# Side-chain swaps in a minibinder against mouse Glyatl3

The target was glycine-N-acyltransferase-like protein 3 (Glyatl3) from Mus musculus.

Target sequence: MLVLKCSTKLFILENMLKSHFPESLKVYGAVMNINRGNPFQKEVVLDSWPNFKVIITRREREAETDNLDHYTNAYAVFYKDIRAYQQLLEEHDVINWDQVFQIQGLQSELYAASKAVAKARLLDLDINLASFKAVHFSPVSSVPDHSFLTGPTPRLTYLSVSDADLLNRTWSRGGNQQCLRYLANLIACFPSVCVRDEKGNPVSWGITDQFATMCHGYTLPDHRRKGYSRLVALTLARKLQSRGFPSQGNVLDDNLASINLLKSVQAEFLPCRFHRLILTPAAFSRQAHL

Starting binder sequence: SEPIEVYVVITIPDGWETEYIFEVSPEMSVREVLEAIAEMFGFDPSKFRLTFDGEPLPLDQPLSDLGIEPGATLRIELKE

Structure prediction before any mutation:
């Protein structure tokens, strides 16, 4: 087990991860943010260097101040060898198992392997798996075509931290204090785009998470069918691409509105799926419902 | 001073135009406004100029010195 702290090696790793797209995209996004001020206080764990078989990004232990904040306390995983992943987690204290947390990755064996590790360590956990389509935006034209806009001229800006309450209330997996703090931190640290009404209220928006994933795209019901969601998605993707970030996203199979939006902007659906595990120790089950 | 709203029209050589409303401070220089819009859309501000009433705006002057009032239309155009 190695905790990779050397800035030179971390920049080398960032470039090495490009050759493993799409499976490495979550770890790649985290490493990019680590190399660019590390606003989420994360670190990189490897089995070996430079010939690694497993990469895990995690929060620094001292940054884990809320055992219920699984939104922030999320691990991204990339492996070349699933058994090396299992061995690393069984033999070392890579993961803080005494909290509610997430494991994220783009590889199909992640759930079964993580469950096997928990069993081998005799942990009493509930593991909730969600599986998503994975998408990547092709290079976005520098020319915004407003012909799809049918509403008032958009008031285009960024989200502010005070807007986190609105995002928390409109997200199906939100509505709690951990999520509120998490969304406020994402807005404070990472790119966003929003359309506001005349009173300054957000009516359509999108943000970026700690893994450089475009997420939380939403348009208020009364402001739909005006082209705002397409404008927000294209603008955010262009902004990320101009900074050298991947313009990646994840969408549930039953989210037809988002799938249709992604098709309309000709986003590429990747030949892999995003897997998100939420792991809840039995001791937290009565207190930490999602 | 209180922020003002301006219209920003982005013009690309093949006849495409798009219009947005941006909030700016009258104390902002033309350079700062151009850079803020470029940051939003992810383009290189050094390749573009900001115009008002068909005339290029001087980069180092604040909007307030240039007669830019609420509701003014500013244009972003390729330098050539």
């Amino acid at each position: 087990m190695l905790v990779l702290k050397c800035s030179t090696k971390l920049f080398i790793l960032e470039n090495m991860l490009k050759s493993h797209f799409p499976e490495s995209l979550k770890v790649y996004g985290a490493v990019m943010n680590i190399n660019r001020g590390n606003p989420f206080q994360k670190e990189v764990v490897l089995d070996s260097w430079p010939n690694f078989k497993v990469i895990i990004t995690r929060r620094e232990r001292e940054a884990e101040t809320d055992n219920l904040d699984h939104y922030t306390n999320a691990y991204a995983v990339f492996y070349k060898d699933i058994r090396a992943y299992q061995q690393l987690l069984e033999e070392h204290d890579v993961i803080n198992w005494d909290q509610v947390f997430q494991i994220q990755g783009l590889q199909s064996e992640l759930y079964a392997a993580s469950k096997a590790v928990a069993k081998a360590r005799l942990l009493d956990l509930d593991i909730n798996l969600a599986s998503f389509k994975a998408v990547h935006f092709s290079p976005v034209s520098s020319v915004p075509d407003h012909s799809f806009l049918t509403g008032p001229t958009p008031r285009l800006t960024y989200l502010s931290v005070s807007d986190a309450d609105l995002l928390n209330r409109t997200w199906s997996r939100g509505g709690n204090q951990q999520c509120l703090r998490y969304l406020a931190n994402l807005i404070a640290c990472f790119p966003s785009v929003c359309v506001r009404d005349e009173k300054g209220n957000p009516v359509s928006w999108g943000i970026t998470d700690q893994f450089a994933t475009m997420c939380h795209g939403y348009t208020l019901p009364d402001h739909r069918r005006k082209g705002y969601s397409r404008l927000v998605a294209l603008t955010l993707a262009r902004k990320l691409q101009s900074r050298g970030f991947p313009s990646q996203g994840n969408v549930l199979d039953d989210n037809l509105a988002s799938i249709n939006l992604l098709k309309s902007v000709q986003a590429e659906f990747l030949p892999c799926r995003f897997h998100r595990l939420i792991l809840t120790p039995a001791a937290f089950s009565r207190q930490a419902h999602l | 001073s209180e922020p003002i709203e301006v219209y920003v029209v982005i013009t690309i050589p093949d006849g495409w135009e798009t219009e947005y409303i941006f909030e700016v401070s009258p104390e902002m220089s033309v350079r700062e406004v151009l850079e803020a819009i470029a940051e939003m859309f992810g383009f290189d501000p050094s390749k573009f100029r900001l115009t008002f009433d068909g005339e290029p705006l001087p980069l180092d002057q604040p909007l307030s010195d240039l007669g830019i009032e609420p509701g003014a239309t500013l244009r972003i155009e390729l330098k050539e």

Every structure and binding outcome here came from computational prediction rather than measurement.

## The binder's first two strands and its helix

The first mutant combined E5D and F41G. On the binder's first strand, E5 had lain against target R155 and formed a salt bridge with it, while F41 on the helix had touched target L156. The pair appeared to impair predicted binding severely, and no reliable bound arrangement emerged. Glycine removes a hydrophobic ring and tends to destabilize helices, and aspartate has less reach than glutamate, so either swap could have contributed.

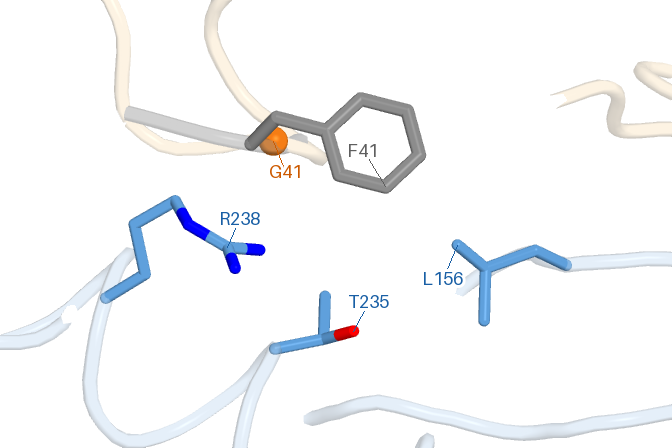
F41G near target L156, T235 and R238, with the old side chain in gray, the new one in orange and target residues in blue. The close-ups each come from a single predicted structure, whose polar contacts are dashed; the description keeps to bonds found in a majority of the models.

Next came I12V on the first strand and A36F on the helix. Binder I12 had rested against target V143, and A36 had only grazed target Y158. Following these swaps, predicted binding was enhanced, and this mutant became the reference, the design on which further swaps were made. F36 packed against Y158, V12 kept just a faint contact with V143, and binder F22 picked up target L156. The new aromatic contact was the likelier source of the gain, though neither swap was made alone.

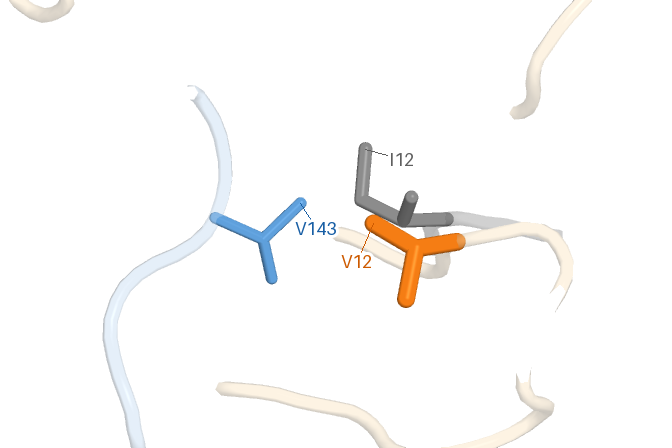
I12V beside target V143.

I21F changed a second-strand residue that had touched target T153 and R155 and made backbone hydrogen bonds with target P154 and L156. Judged against the reference, it conferred greatly diminished binding in the prediction. The binder could no longer be placed with confidence. Branched isoleucine suits a strand, and the bulkier ring may have kept the two backbones from pairing.

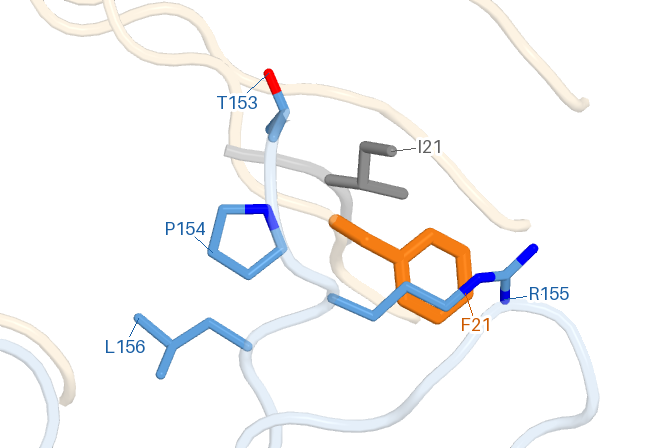
I21F with target T153, P154, R155 and L156.

I10V shortened a first-strand residue that had no consistent contact with the target. On this prediction, the swap would make binding essentially no different, so it was not kept. V10 brushed target P144, and binder M40 lost its contact with target Y158. Apparently these small shifts counted for little overall.

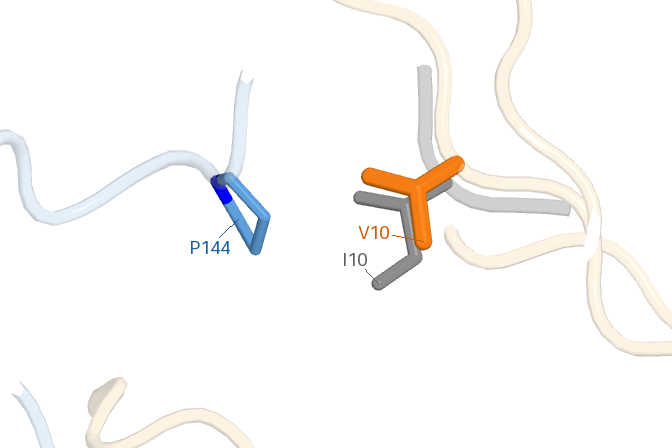
I10V beside target P144.

## Along the target's loop

Y20G removed a second-strand ring that had nestled against target P154, L156 and L231. The swap appeared to impair modelled binding drastically, leaving no trustworthy complex. Glycine probably left that hydrophobic patch uncovered, and it may also have loosened the strand next to the backbone pairing at binder I21.

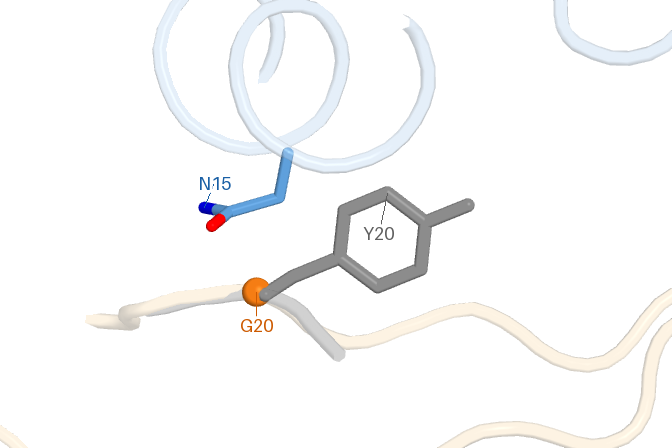
Y20G, with the old binder overlaid on the new pose and target N15 drawn.

On the same strand, T18I replaced a threonine that had leaned on target H146. Following the swap, computed binding was sharply reduced, and the binder's position became uncertain. Both side chains branch near the backbone, so the trouble may have been isoleucine's extra bulk or its lack of a hydroxyl beside a partly polar stretch of loop.

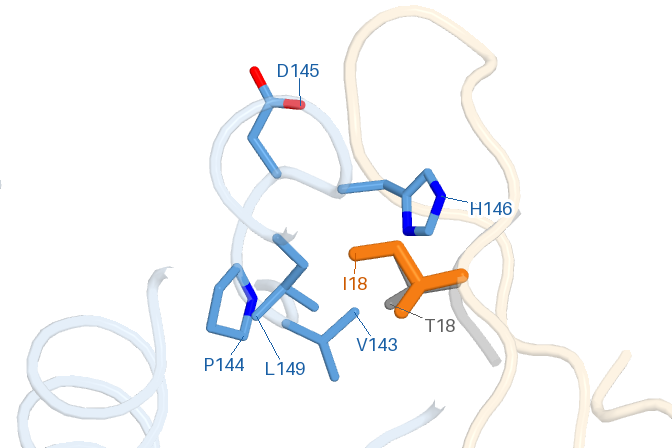
T18I among target V143, P144, D145, H146 and L149.

I10L returned to the first-strand isoleucine that lacked a steady partner on the target. Against the reference, it conferred improved predicted binding and was carried forward. L10 now sat against target P144. Leucine branches farther from the backbone than isoleucine or valine, which plausibly let it cover a proline that valine had only skimmed.

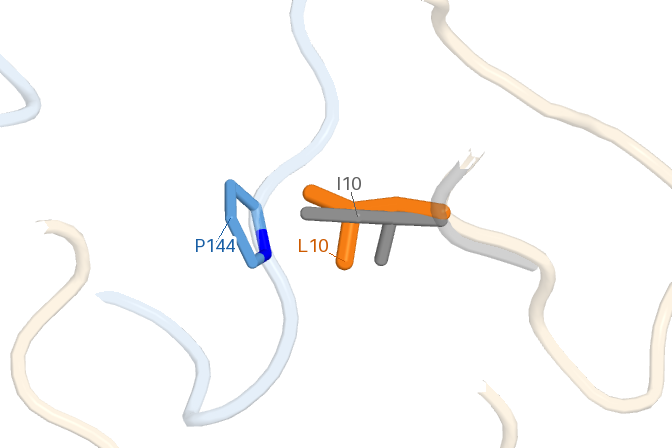
I10L beside target P144.

## The helix face and the neighboring strands

E39W and M40A changed adjacent helix positions. Binder E39 had formed a salt bridge with target R243, and M40 had covered target L156, T157 and Y158. On this prediction, the pair would make binding much weaker. No dependable pose was found. The mutant gave up both a complementary charge and a long hydrophobic side chain, and their costs could not be separated.

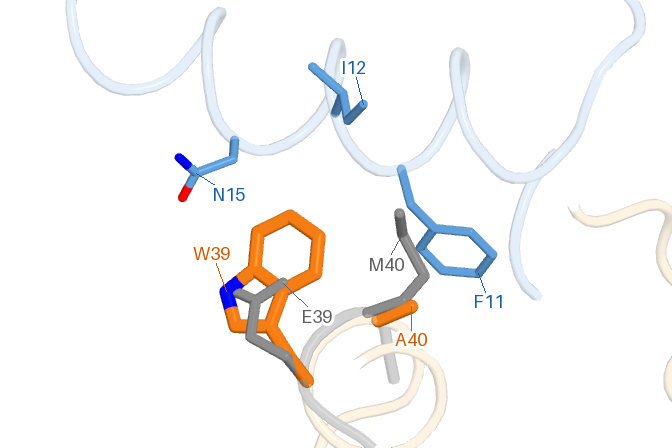
M40A and E39W, with the old binder overlaid on the new pose and the target's F11, I12 and N15 drawn.

F36S replaced the ring on the binder's helix that had lain against target Y158. It appeared to impair predicted binding heavily, and the complex was no longer well defined. This supported a role for the ring. Alanine had allowed a defined complex in the starting design, however, so serine's polarity or poorer helix propensity may have added to the damage.

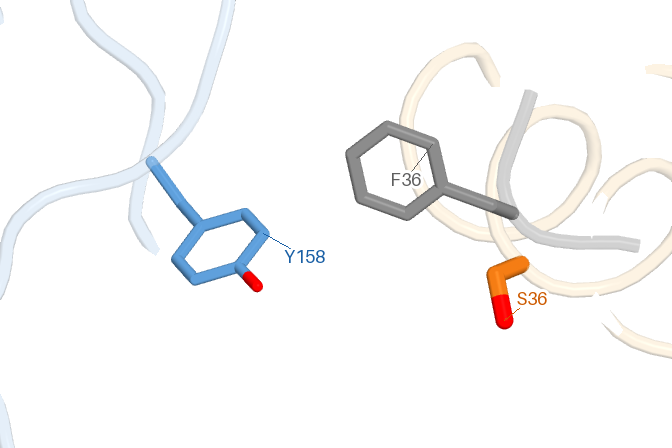
F36S beside target Y158.

E19R and Y20L came together on the second strand. Binder E19 had touched and hydrogen-bonded to target T153. In this reference, Y20 had hydrogen-bonded to target H146 and packed against it, along with P154, L156 and L231. Following the swaps, expected binding was greatly reduced, with no convincing placement of the binder. Arginine reversed a charge and leucine could not supply tyrosine's hydrogen bond, and either might have been responsible.

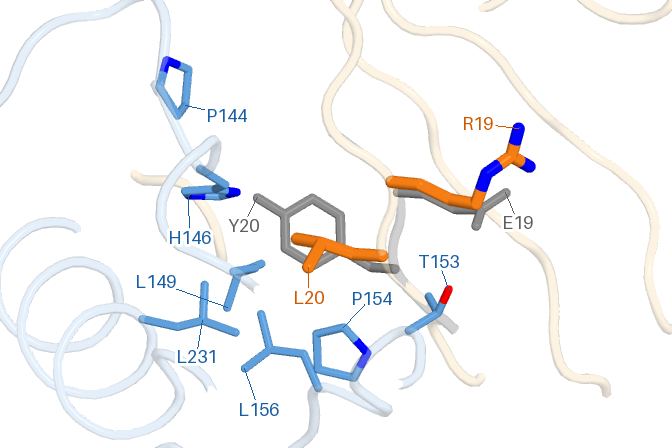
Y20L and E19R with target H146, T153, P154, L156 and L231 among the residues drawn.

Another mutant paired W16R on the second strand with M40F on the helix. Binder W16 had made only glancing contact with target D145, while M40 had lain across target L156, T157 and Y158. Judged against the reference, the pair conferred much improved binding in the prediction, and both swaps were kept.

R16 formed a salt bridge with D145 and a hydrogen bond to target S147. F40 retained methionine's partners, reached target V193 and T235, and hydrogen-bonded through its backbone to target K239. Elsewhere, binder V12 traded target V143 for D145, and binder Y20 lost target P154. Both matching an acidic residue and filling a hydrophobic patch more fully were plausible benefits, so neither swap could claim the gain alone.

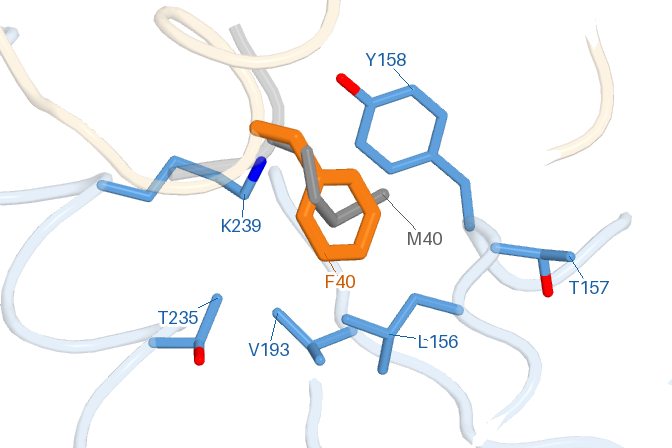
M40F with target L156, T157, Y158, V193, T235 and K239.

F40V then shrank the residue that had spanned target L156, T157, Y158, V193 and T235 and bonded to K239. On this prediction, it would make binding weaker, so F40 stayed. V40 held on to L156, T157 and Y158 but lost the rest.

Contacts along the target's loop shifted too. Binder L10 and V12 came away from target P144 and D145, and R16 lost its hydrogen bond to target S147. Binder P13, E19 and Y20 gained contacts with target S142, H146 and V143, respectively. Valine was probably too short to span the patch, and it also suits a helix less well.

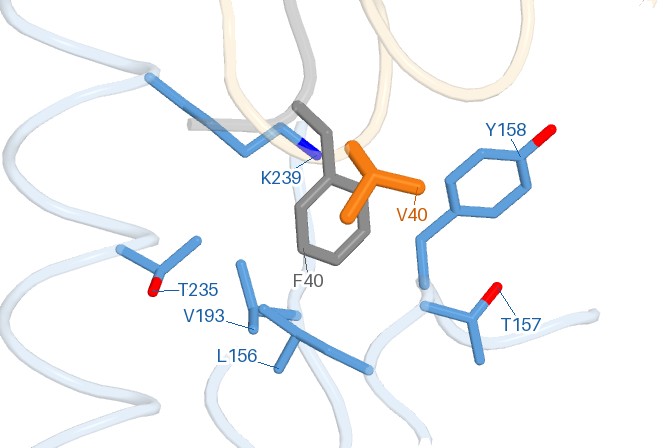
F40V with target L156, T157, Y158, V193, T235 and K239.

## Around target H146

E5D was next combined with Y20M. Binder E5 had formed a salt bridge with target R155, and Y20 had touched target H146 and L156, hydrogen-bonding to the histidine. The swaps appeared to impair computed binding substantially.

D5 preserved the salt bridge, and M20 touched target H146, L149, P154 and L156 without the hydrogen bond. Binder P13 gained target V143 as binder F48 lost it, F40 lost its bond to target K239, and F41 left target T235. The surviving salt bridge pointed suspicion toward the missing tyrosine ring and hydroxyl, although a cost from E5D could not be excluded.

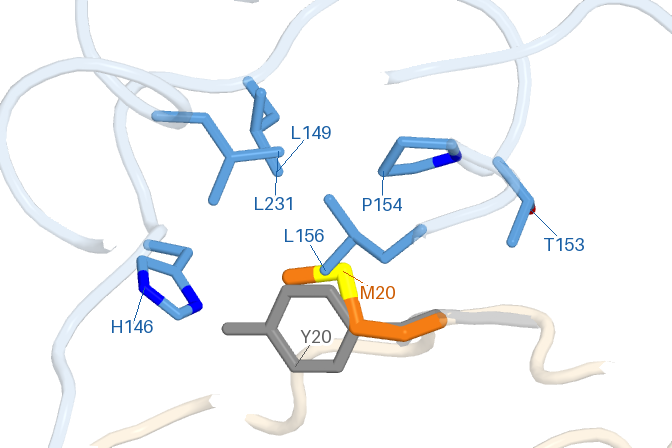
Y20M with target H146, L149, T153, P154, L156 and L231.

R16W and F41Y restored the strand's tryptophan and added a hydroxyl to a ring on the helix. Binder R16 had bonded to target D145 and S147, and F41 had sat among target P144, H146, L156 and T235. Following these swaps, predicted binding was steeply reduced, and no reliable complex remained. The loss of the salt bridge may have mattered, as may forcing a polar group into a snug, largely nonpolar site.

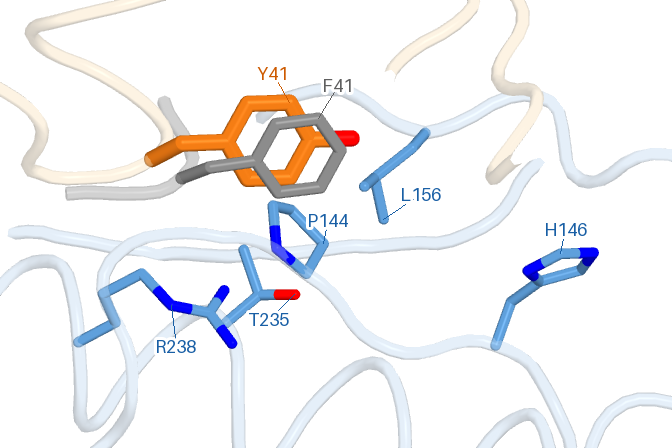
F41Y with target P144, H146, L156, T235 and R238.

## The interface as a whole

The best design carried I10L, I12V, W16R, A36F and M40F. It was predicted to bind far better than the start, with a confidently modelled interface.

Final binder sequence: SEPIEVYVVLTVPDGRETEYIFEVSPEMSVREVLEFIAEFFGFDPSKFRLTFDGEPLPLDQPLSDLGIEPGATLRIELKE

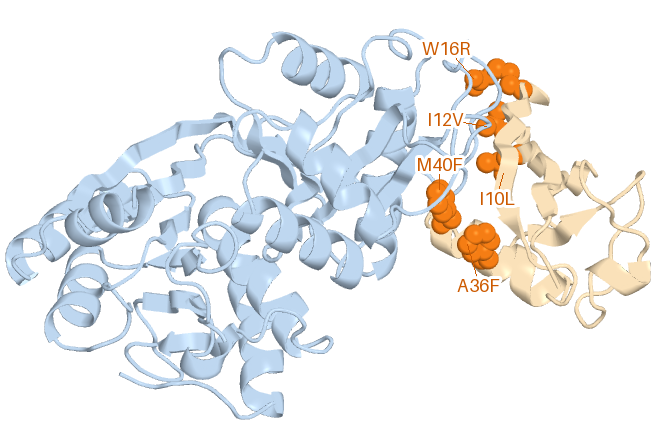
The whole final complex, with the target in pale blue, the binder in pale orange and side chains that differ from the start as orange spheres.

The predictions favored a binder strand paired with the target's backbone at P154 and L156, with isoleucine at binder position 21. Along that strand, they preferred a small polar threonine at 18 and a hydrogen-bonding tyrosine at 20, both against target H146. On the helix, they favored phenylalanine at 36 against target Y158 and at 40 reaching toward target V193 and T235. Leucine at binder position 10 suited target P144 better than isoleucine or valine did.

The best design also had a nonpolar ring at 41 and complementary charges, with binder E5 facing target R155, R16 facing target D145, and E39 facing target K239 and R243. These positions were only changed in pairs, as was binder E19, so their individual importance was less certain.

The predictions argued against stripping the interface's aromatic rings or adding bulk at binder positions 18 and 21. More tentatively, they also disfavored removing the matched charges or adding a hydroxyl at 41.